Biochemist: The target is a DUF3791 domain-containing protein from Bacteroidales: MGIVEERARFVSFCIEQYARAKNMSTEDVVNLFEKYGITEHFCEFFEVLHTHGHNWLIEEIDEMINNRKHRQRN

The starting minibinder is: SIEEIKREIRSLIRQAQETFYDVTQLIREAEKAGMAEEVAEFAEERKELAEEFKELAERFNERGEASEELVEEMREVLERTRELLERVEEVN

In silico complex, binder last:
Amino acid sequence: MGIVEERARFVSFCIEQYARAKNMSTEDVVNLFEKYGITEHFCEFFEVLHTHGHNWLIEEIDEMINNRKHRQRN
Amino acid sequence: SIEEIKREIRSLIRQAQETFYDVTQLIREAEKAGMAEEVAEFAEERKELAEEFKELAERFNERGEASEELVEEMREVLERTRELLERVEEVN
Repeated sequence: MGIVEERARFVSFCIEQYARAKNMSTEDVVNLFEKYGITEHFCEFFEVLHTHGHNWLIEEIDEMINNRKHRQRN
Repeated sequence: SIEEIKREIRSLIRQAQETFYDVTQLIREAEKAGMAEEVAEFAEERKELAEEFKELAERFNERGEASEELVEEMREVLERTRELLERVEEVN
């Protein structure tokens, strides 16, 4: 299995965990992640991020989205 | 203490990831403004710095290294990334 497939699997895992944690549909989470560059982030930093537990990932995603909302509105 | 070092490393990882994001957004803005040639070297510098930082973060995440030496190495790469951000900001 190639590195591209591993990264896609990790991103899908993050989408599923976030959707479950926030009681959102996976499609709504995909759109949210695309809007704020979360998918690109997890693909790029896969080696840094894939070893963390899902609770840490949810908190990290929340912080990234909040920070990036400020940047996009300005 | 070892716990303080671990907290600092996690903080540096977050700061670096957000700084890299800022560099990317400014490069994309410059490219949309027709300045692709002016920022092409910045895009390459960002890529190199990101690879350096990912290797340092791997020492912590994969190998369990939590040392003042690793903190200092991460700070140095972060400082270089922030200097890159400032240079890209000057193009805009």

Structural biologist: Every structure here is computed, and every verdict on binding comes from a prediction of the interface, not a measurement.

Biochemist: The first mutant has p.Tyr21Gln in binder helix 1 and p.Glu58Lys in helix 2. What do the original residues touch?

Structural biologist: That is unclear, since the starting design cannot be placed reliably on the target. Predicted affinity falls. The mutant's placement is also uncertain, so contacts offer no explanation, and we keep the start.

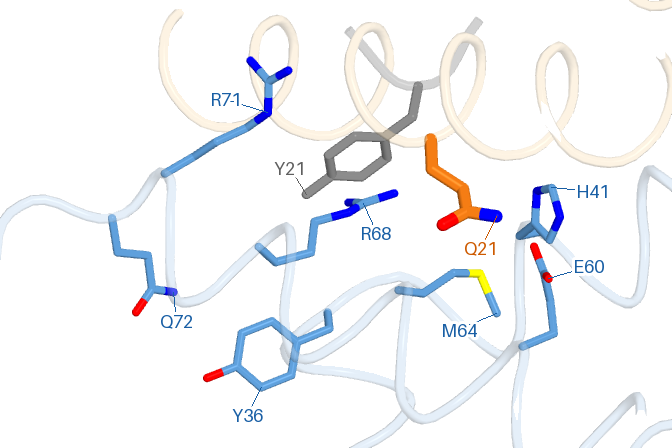
The p.Tyr21Gln site with target Tyr36, His41, Met64 and Arg68; close-ups show the old side chain gray, the new one orange and target residues blue. Only one of the repeated predictions is pictured each time, with dashes for its possible hydrogen bonds; the text goes by what most predictions agree on, which may be fewer bonds.

Biochemist: What about p.Asn61Gln, in helix 2, where the contacts are equally unknown?

Structural biologist: The predicted effect is neutral. The slightly longer amide leaves the docking unresolved, and the start remains the current lead.

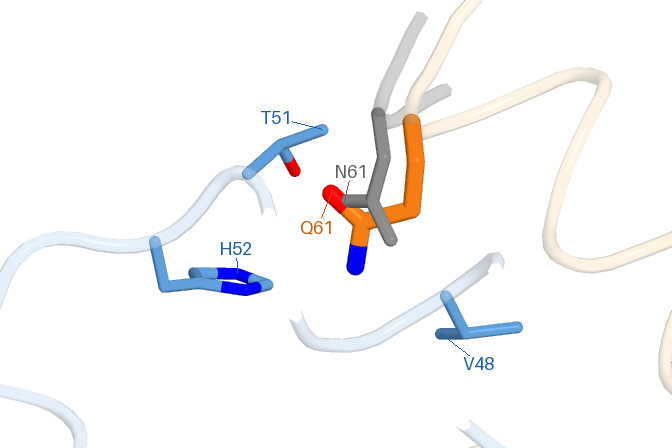
The p.Asn61Gln change with target Val48, Thr51 and His52.

Biochemist: And p.Gln17Met, at another unplaced residue, in helix 1?

Structural biologist: Predicted affinity rises, making this the current lead. A credible pose appears, with Met17 against target His41, Phe45 and Leu49. A flexible, nonpolar side chain probably suits this greasy patch better than an amide, which is costly to strip of water.

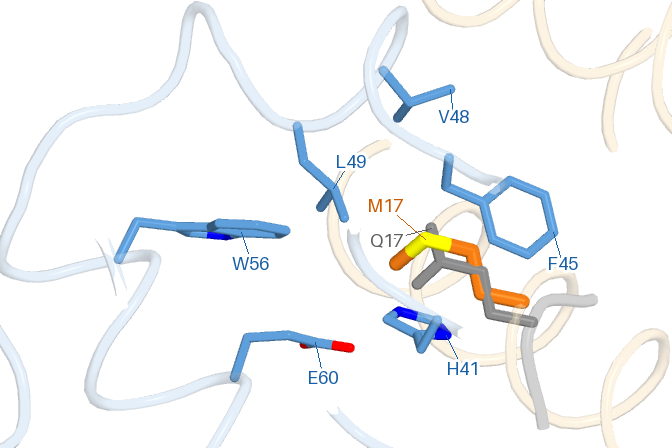
The p.Gln17Met change with target His41, Phe45, Val48 and Leu49.

Biochemist: Next come p.Arg14Lys and p.Phe53Val. Arg14, in helix 1, forms a salt bridge with target Glu60 and rests against Glu63. Phe53, in helix 2, has no lasting target contact.

Structural biologist: The predicted effect is positive, and both are kept. Lys14 pairs with both glutamates. Val53 stays clear, but binder Ala50 now meets target Phe45, and binder Lys54 meets target Glu44. A smaller residue at 53 may let helix 2 approach, though either change could be responsible.

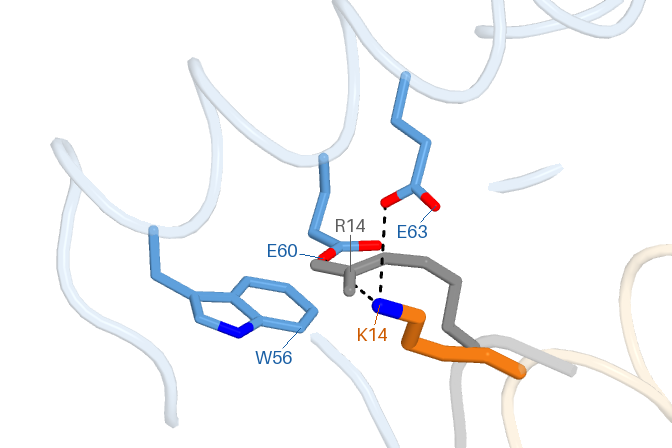
The p.Arg14Lys change with target Trp56, Glu60 and Glu63.

Biochemist: Suppose we combine p.Lys14Arg, p.Met35Lys, p.Val53Leu and p.Ala66Val? Lys14 holds those glutamates, while Met35 and Val53 in helix 2 and Ala66 in a loop make no consistent contact.

Structural biologist: Predicted affinity falls, so the current lead stands. Arg14 bridges to target Glu60 but not Glu63, Leu53 grazes target Phe45, and binder Lys54 leaves target Glu44. Those losses may matter, but no single change can be blamed.

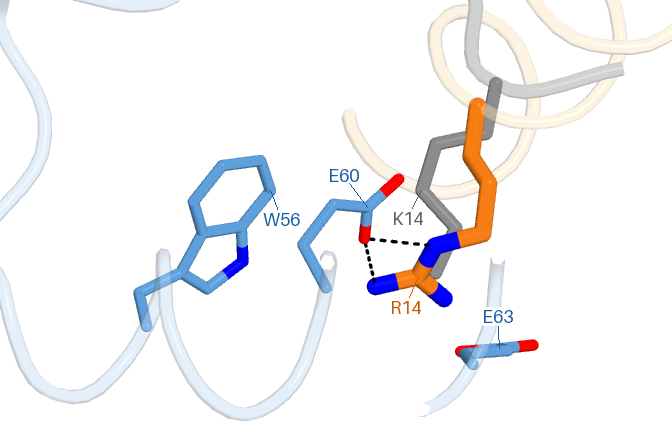
The p.Lys14Arg change with target Trp56, Glu60 and Glu63.

Biochemist: How about p.Met17Glu with p.Ala50Leu? Met17 lies against target His41, Phe45 and Leu49, and Ala50 against Phe45.

Structural biologist: The predicted effect is strongly negative, and we drop both. Glu17 loses target Leu49 and brings a charge to a nonpolar patch, a likely penalty. Leu50 contacts target Glu44 and Phe45 but may crowd out binder Lys54, which trades them for a salt bridge to target Glu47.

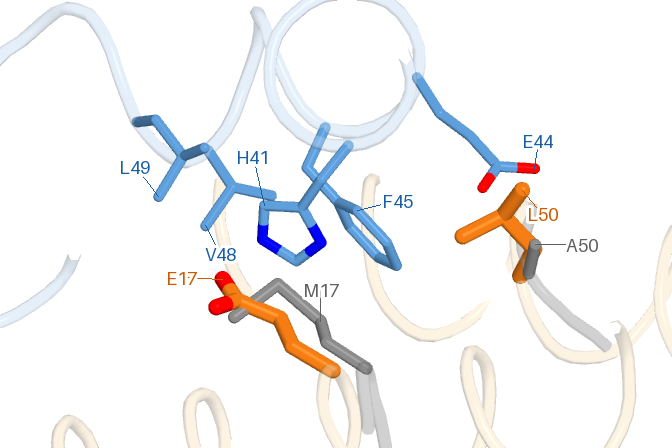
The p.Met17Glu and p.Ala50Leu changes with target His41, Glu44, Phe45 and Leu49.

Biochemist: Now p.Arg10Asp and p.Tyr21Phe, both in helix 1. Arg10 has no regular partner, and Tyr21 leans on target Arg68 and Arg71.

Structural biologist: Predicted affinity rises, giving a new current lead. Asp10 just brushes target His52, while Phe21 settles among target Tyr36, Ile38, His41, Met64 and Arg68. Binder Lys14 gains target Trp56 and Met17 gains target Val48. Better burial of the ring is plausible, but its share is not isolated.

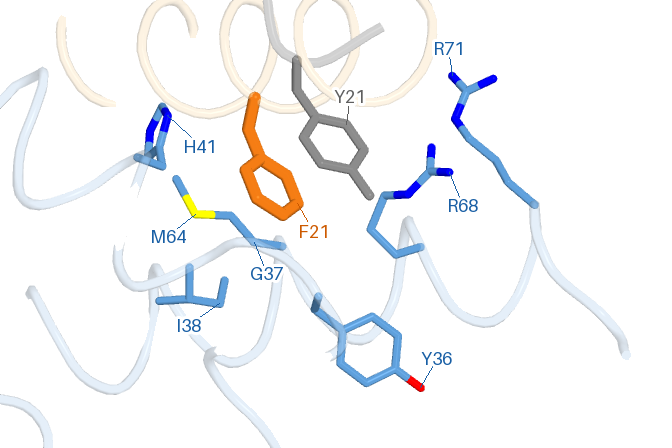
The p.Tyr21Phe change with target Tyr36, Ile38, His41, Met64 and Arg68.

Biochemist: Then p.Phe20Ser, p.Phe21Tyr, p.Thr24Lys and p.Glu58Leu. In helix 1, Phe20 touches target Phe45 and Phe21 sits in the cluster you just described. Thr24, further along, and Glu58 lack stable partners.

Structural biologist: The predicted effect is positive, and all four carry forward. Ser20 only skims target Phe45 and Tyr21 retains just target Arg68, but Lys24 bridges to target Glu40 and Glu44, and Leu58 lies against target Glu47. Binder Glu18 and Lys54 pair with target Arg68 and Glu47, respectively. Better charge matching may outweigh the lost aromatic contact.

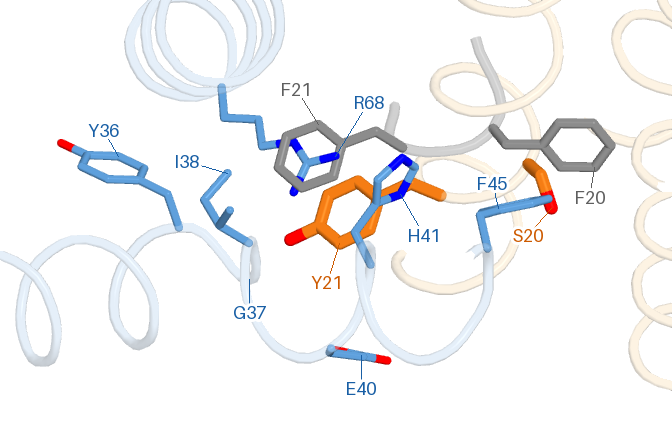
The p.Phe21Tyr and p.Phe20Ser changes with target Tyr36, Ile38, His41, Phe45 and Arg68.

Biochemist: What of p.Asp10Arg, p.Met17Phe, p.Glu18Gln and p.Asn92Gln? Asp10 now hydrogen-bonds to target Trp56, Met17 covers target His41, Phe45, Val48 and Leu49, and Glu18, in helix 1, pairs with target Arg68. Terminal Asn92 is unengaged.

Structural biologist: Predicted affinity falls sharply, so none is kept. Arg10 loses the tryptophan, Phe17 misses Val48 and Leu49, and Gln18 cannot form the salt bridge. A rigid ring may fit position 17 poorly, but these losses come together.

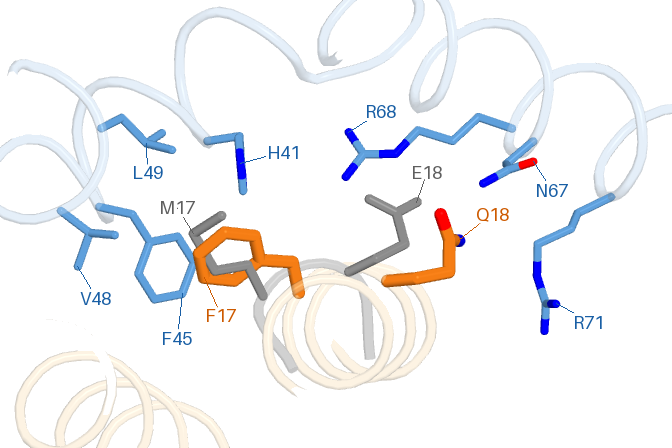
The p.Met17Phe and p.Glu18Gln changes with target Phe45, Val48, Leu49 and Arg68.

Biochemist: And p.Met17Gln with p.Lys24Leu? Met17 has those same partners, and Lys24 pairs with target Glu40 and Glu44.

Structural biologist: The predicted effect is again strongly negative, and the current lead stays. The binder shifts, Gln17 loses target Val48 and Leu49, and Leu24 scarcely reaches target Glu40. Giving up both nonpolar contact and charge pairing probably explains it.

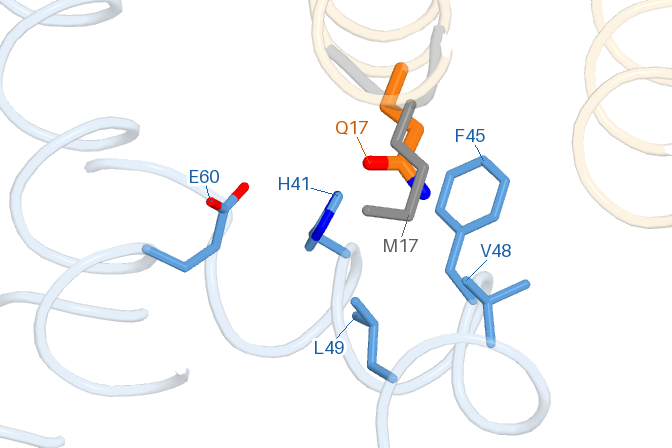
The p.Met17Gln change with target His41, Phe45, Val48 and Leu49.

Biochemist: Consider p.Lys14Arg, p.Val53Leu, p.Val77Asn and p.Asn92Leu. Lys14 lies against target Trp56 and Glu60, and Val53 grazes target Phe45. Val77, in helix 3, and Asn92 have no steady partners.

Structural biologist: Predicted affinity falls, and we discard the set. Arg14 adds a salt bridge to target Glu60 and Leu53 meets Phe45 more fully, although binder Lys54 loses its bridge to target Glu47. The contacts do not clearly explain the decline.

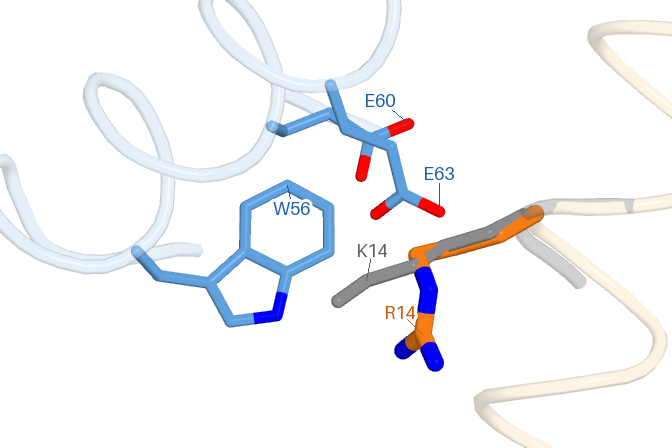
The p.Lys14Arg change with target Trp56, Glu60 and Glu63.

Biochemist: Another mutant has p.Glu18Trp, p.Lys24Arg, p.Gln25Ile and p.Ala50Tyr. Glu18 pairs with target Arg68, and Lys24 with target Glu40 and Glu44. Its helix neighbor Gln25 brushes Glu40, and Ala50 touches target Phe45.

Structural biologist: The predicted effect is negative, leaving the current lead in place. Trp18 trades its bridge for target Glu60, Glu63 and Met64, while Arg24 and Ile25 keep the old partners. Tyr50 hydrogen-bonds to the backbone of target Glu44, and binder Lys54 loses its own bond there. The added bulk may fit awkwardly, but the cause is unclear.

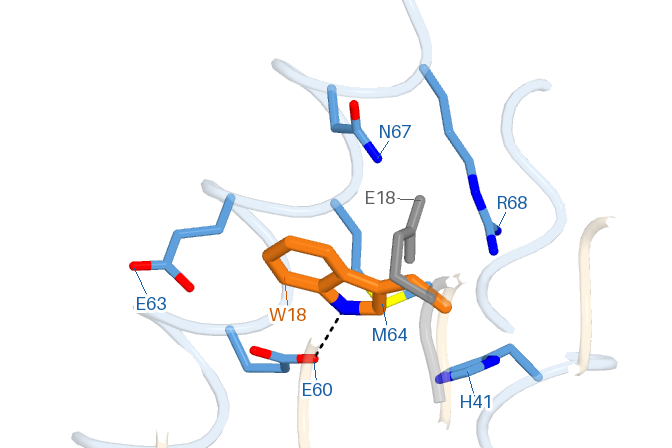
The p.Glu18Trp change with target Glu60, Glu63, Met64 and Arg68.

Biochemist: What happens with p.Lys14Glu and p.Glu18Phe? Lys14 rests on target Trp56 and Glu60, and Glu18 pairs with target Arg68.

Structural biologist: Predicted affinity rises, and this becomes the current lead. Glu14 keeps both contacts despite the like charges of target Glu60 and Glu63. Phe18 lies across target Glu63, Met64 and Asn67. Binder Tyr21 regains target Ile38 and His41 and hydrogen-bonds to the backbone of target Tyr36. The two rings may seat helix 1 better, though neither change is tested alone.

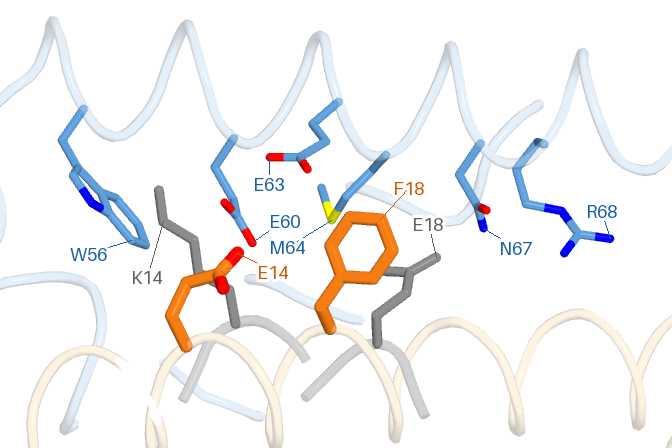
The p.Glu18Phe and p.Lys14Glu changes with target Trp56, Glu60, Glu63, Met64 and Asn67.

Biochemist: Take p.Met17Leu with p.Gln25Trp. Met17 now contacts target Phe45, Val48 and Leu49, and Gln25 contacts target Arg68.

Structural biologist: Predicted affinity falls steeply, so neither stays. Leu17 keeps the same partners and Trp25 adds target Tyr36. However, binder Asp22 loses its bonds to target Asn67 and Arg71, and binder Leu26 leaves Arg71. The large tryptophan may disturb that edge, or branched leucine may seat differently.

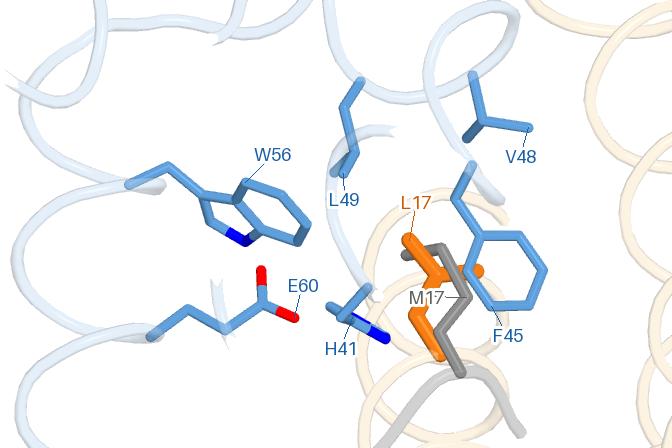
The p.Met17Leu change with target Phe45, Val48 and Leu49.

Biochemist: Now p.Glu14Arg, p.Phe18Glu, p.Val53Leu and p.Met74Leu. Glu14 touches target Trp56 and Glu60, Phe18 covers target Glu63, Met64 and Asn67, and Val53 meets target Phe45. Met74, in helix 3, has no target partner.

Structural biologist: The predicted effect is strongly negative, and the current lead holds. Arg14 bridges to target Glu60 and Glu63, Glu18 to target Arg68 and Arg71, and Leu53 keeps Phe45. Yet the ring at 18 is gone, binder Tyr21 loses target Tyr36 and Ile38, and binder Ser20 leaves Phe45. Salt bridges, which compete with water, apparently cannot replace that close fit.

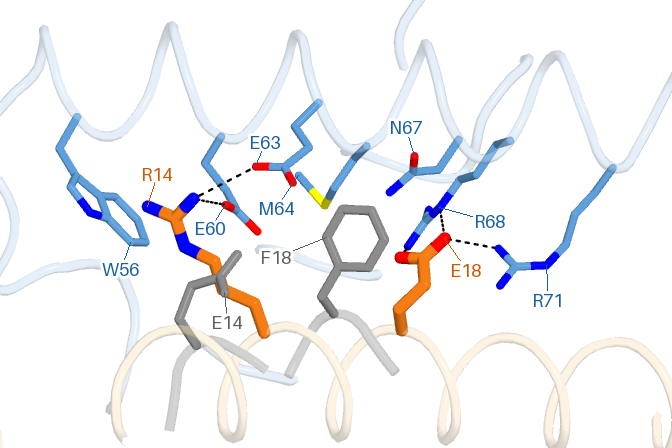
The p.Phe18Glu and p.Glu14Arg changes with target Glu60, Glu63, Met64, Arg68 and Arg71.

Biochemist: And p.Glu14Ala with p.Arg28Glu? Glu14 lies on target Trp56 and Glu60, close to like charges, while Arg28, in helix 1, pairs with target Glu40.

Structural biologist: Predicted affinity falls a long way, and both are rejected. Ala14 no longer reaches the target, Glu28 puts a negative charge beside Glu40, and binder Lys24 loses its bridge to target Glu44. Lost contact and new repulsion could both contribute.

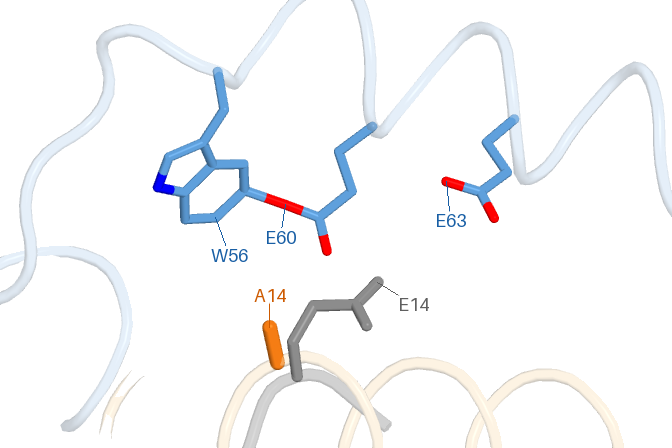
The p.Glu14Ala change with target Trp56, Glu60 and Glu63.

Biochemist: Which design comes out best overall?

Structural biologist: The one that gained Glu14 and Phe18, with a confidently modelled interface and predicted affinity far above the start. It carries p.Arg10Asp, p.Arg14Glu, p.Gln17Met, p.Glu18Phe, p.Phe20Ser, p.Thr24Lys, p.Phe53Val and p.Glu58Leu: SIEEIKREIDSLIEQAMFTSYDVKQLIREAEKAGMAEEVAEFAEERKELAEEVKELALRFNERGEASEELVEEMREVLERTRELLERVEEVN

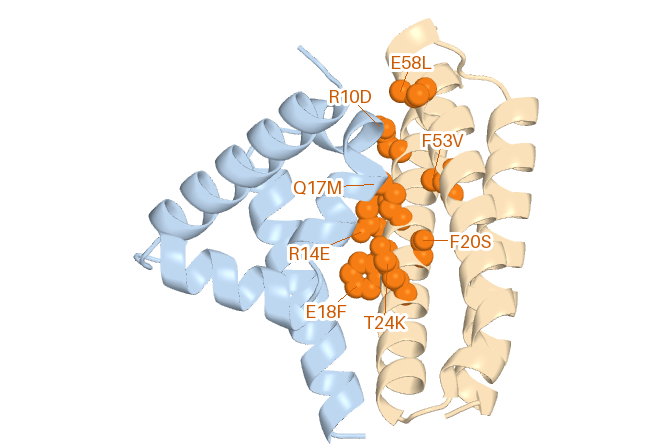
The final complex, with the target pale blue, the binder pale orange and side chains that differ from the start as orange spheres.

Biochemist: So what does this target want from a binder?

Structural biologist: The predictions favor an interface carried mainly by helix 1. Methionine at 17, against target Phe45, Val48 and Leu49, is the only gain isolated by a single change. They also favor phenylalanine at 18 over target Met64, and an aromatic ring at 21 near target Ile38 and His41. At 14, reaching target Trp56 seems more important than charge.

Around that core, they favor complementary charges: binder Lys24, Arg28 and Arg46 facing target Glu40 and Glu44, and binder Asp22, Glu29 and Glu89 facing target Arg68 and Arg71, though most of these are never varied. On helix 2, small Ala50 and Val53 sit against target Phe45, with Leu58 beside target Glu47.

They disfavor replacing Met17, enlarging 25, 50 or 53, putting an acid at 28, and trading aromatic contact at 18 for salt bridges. Those warnings rest mostly on combined changes, so each is an inference.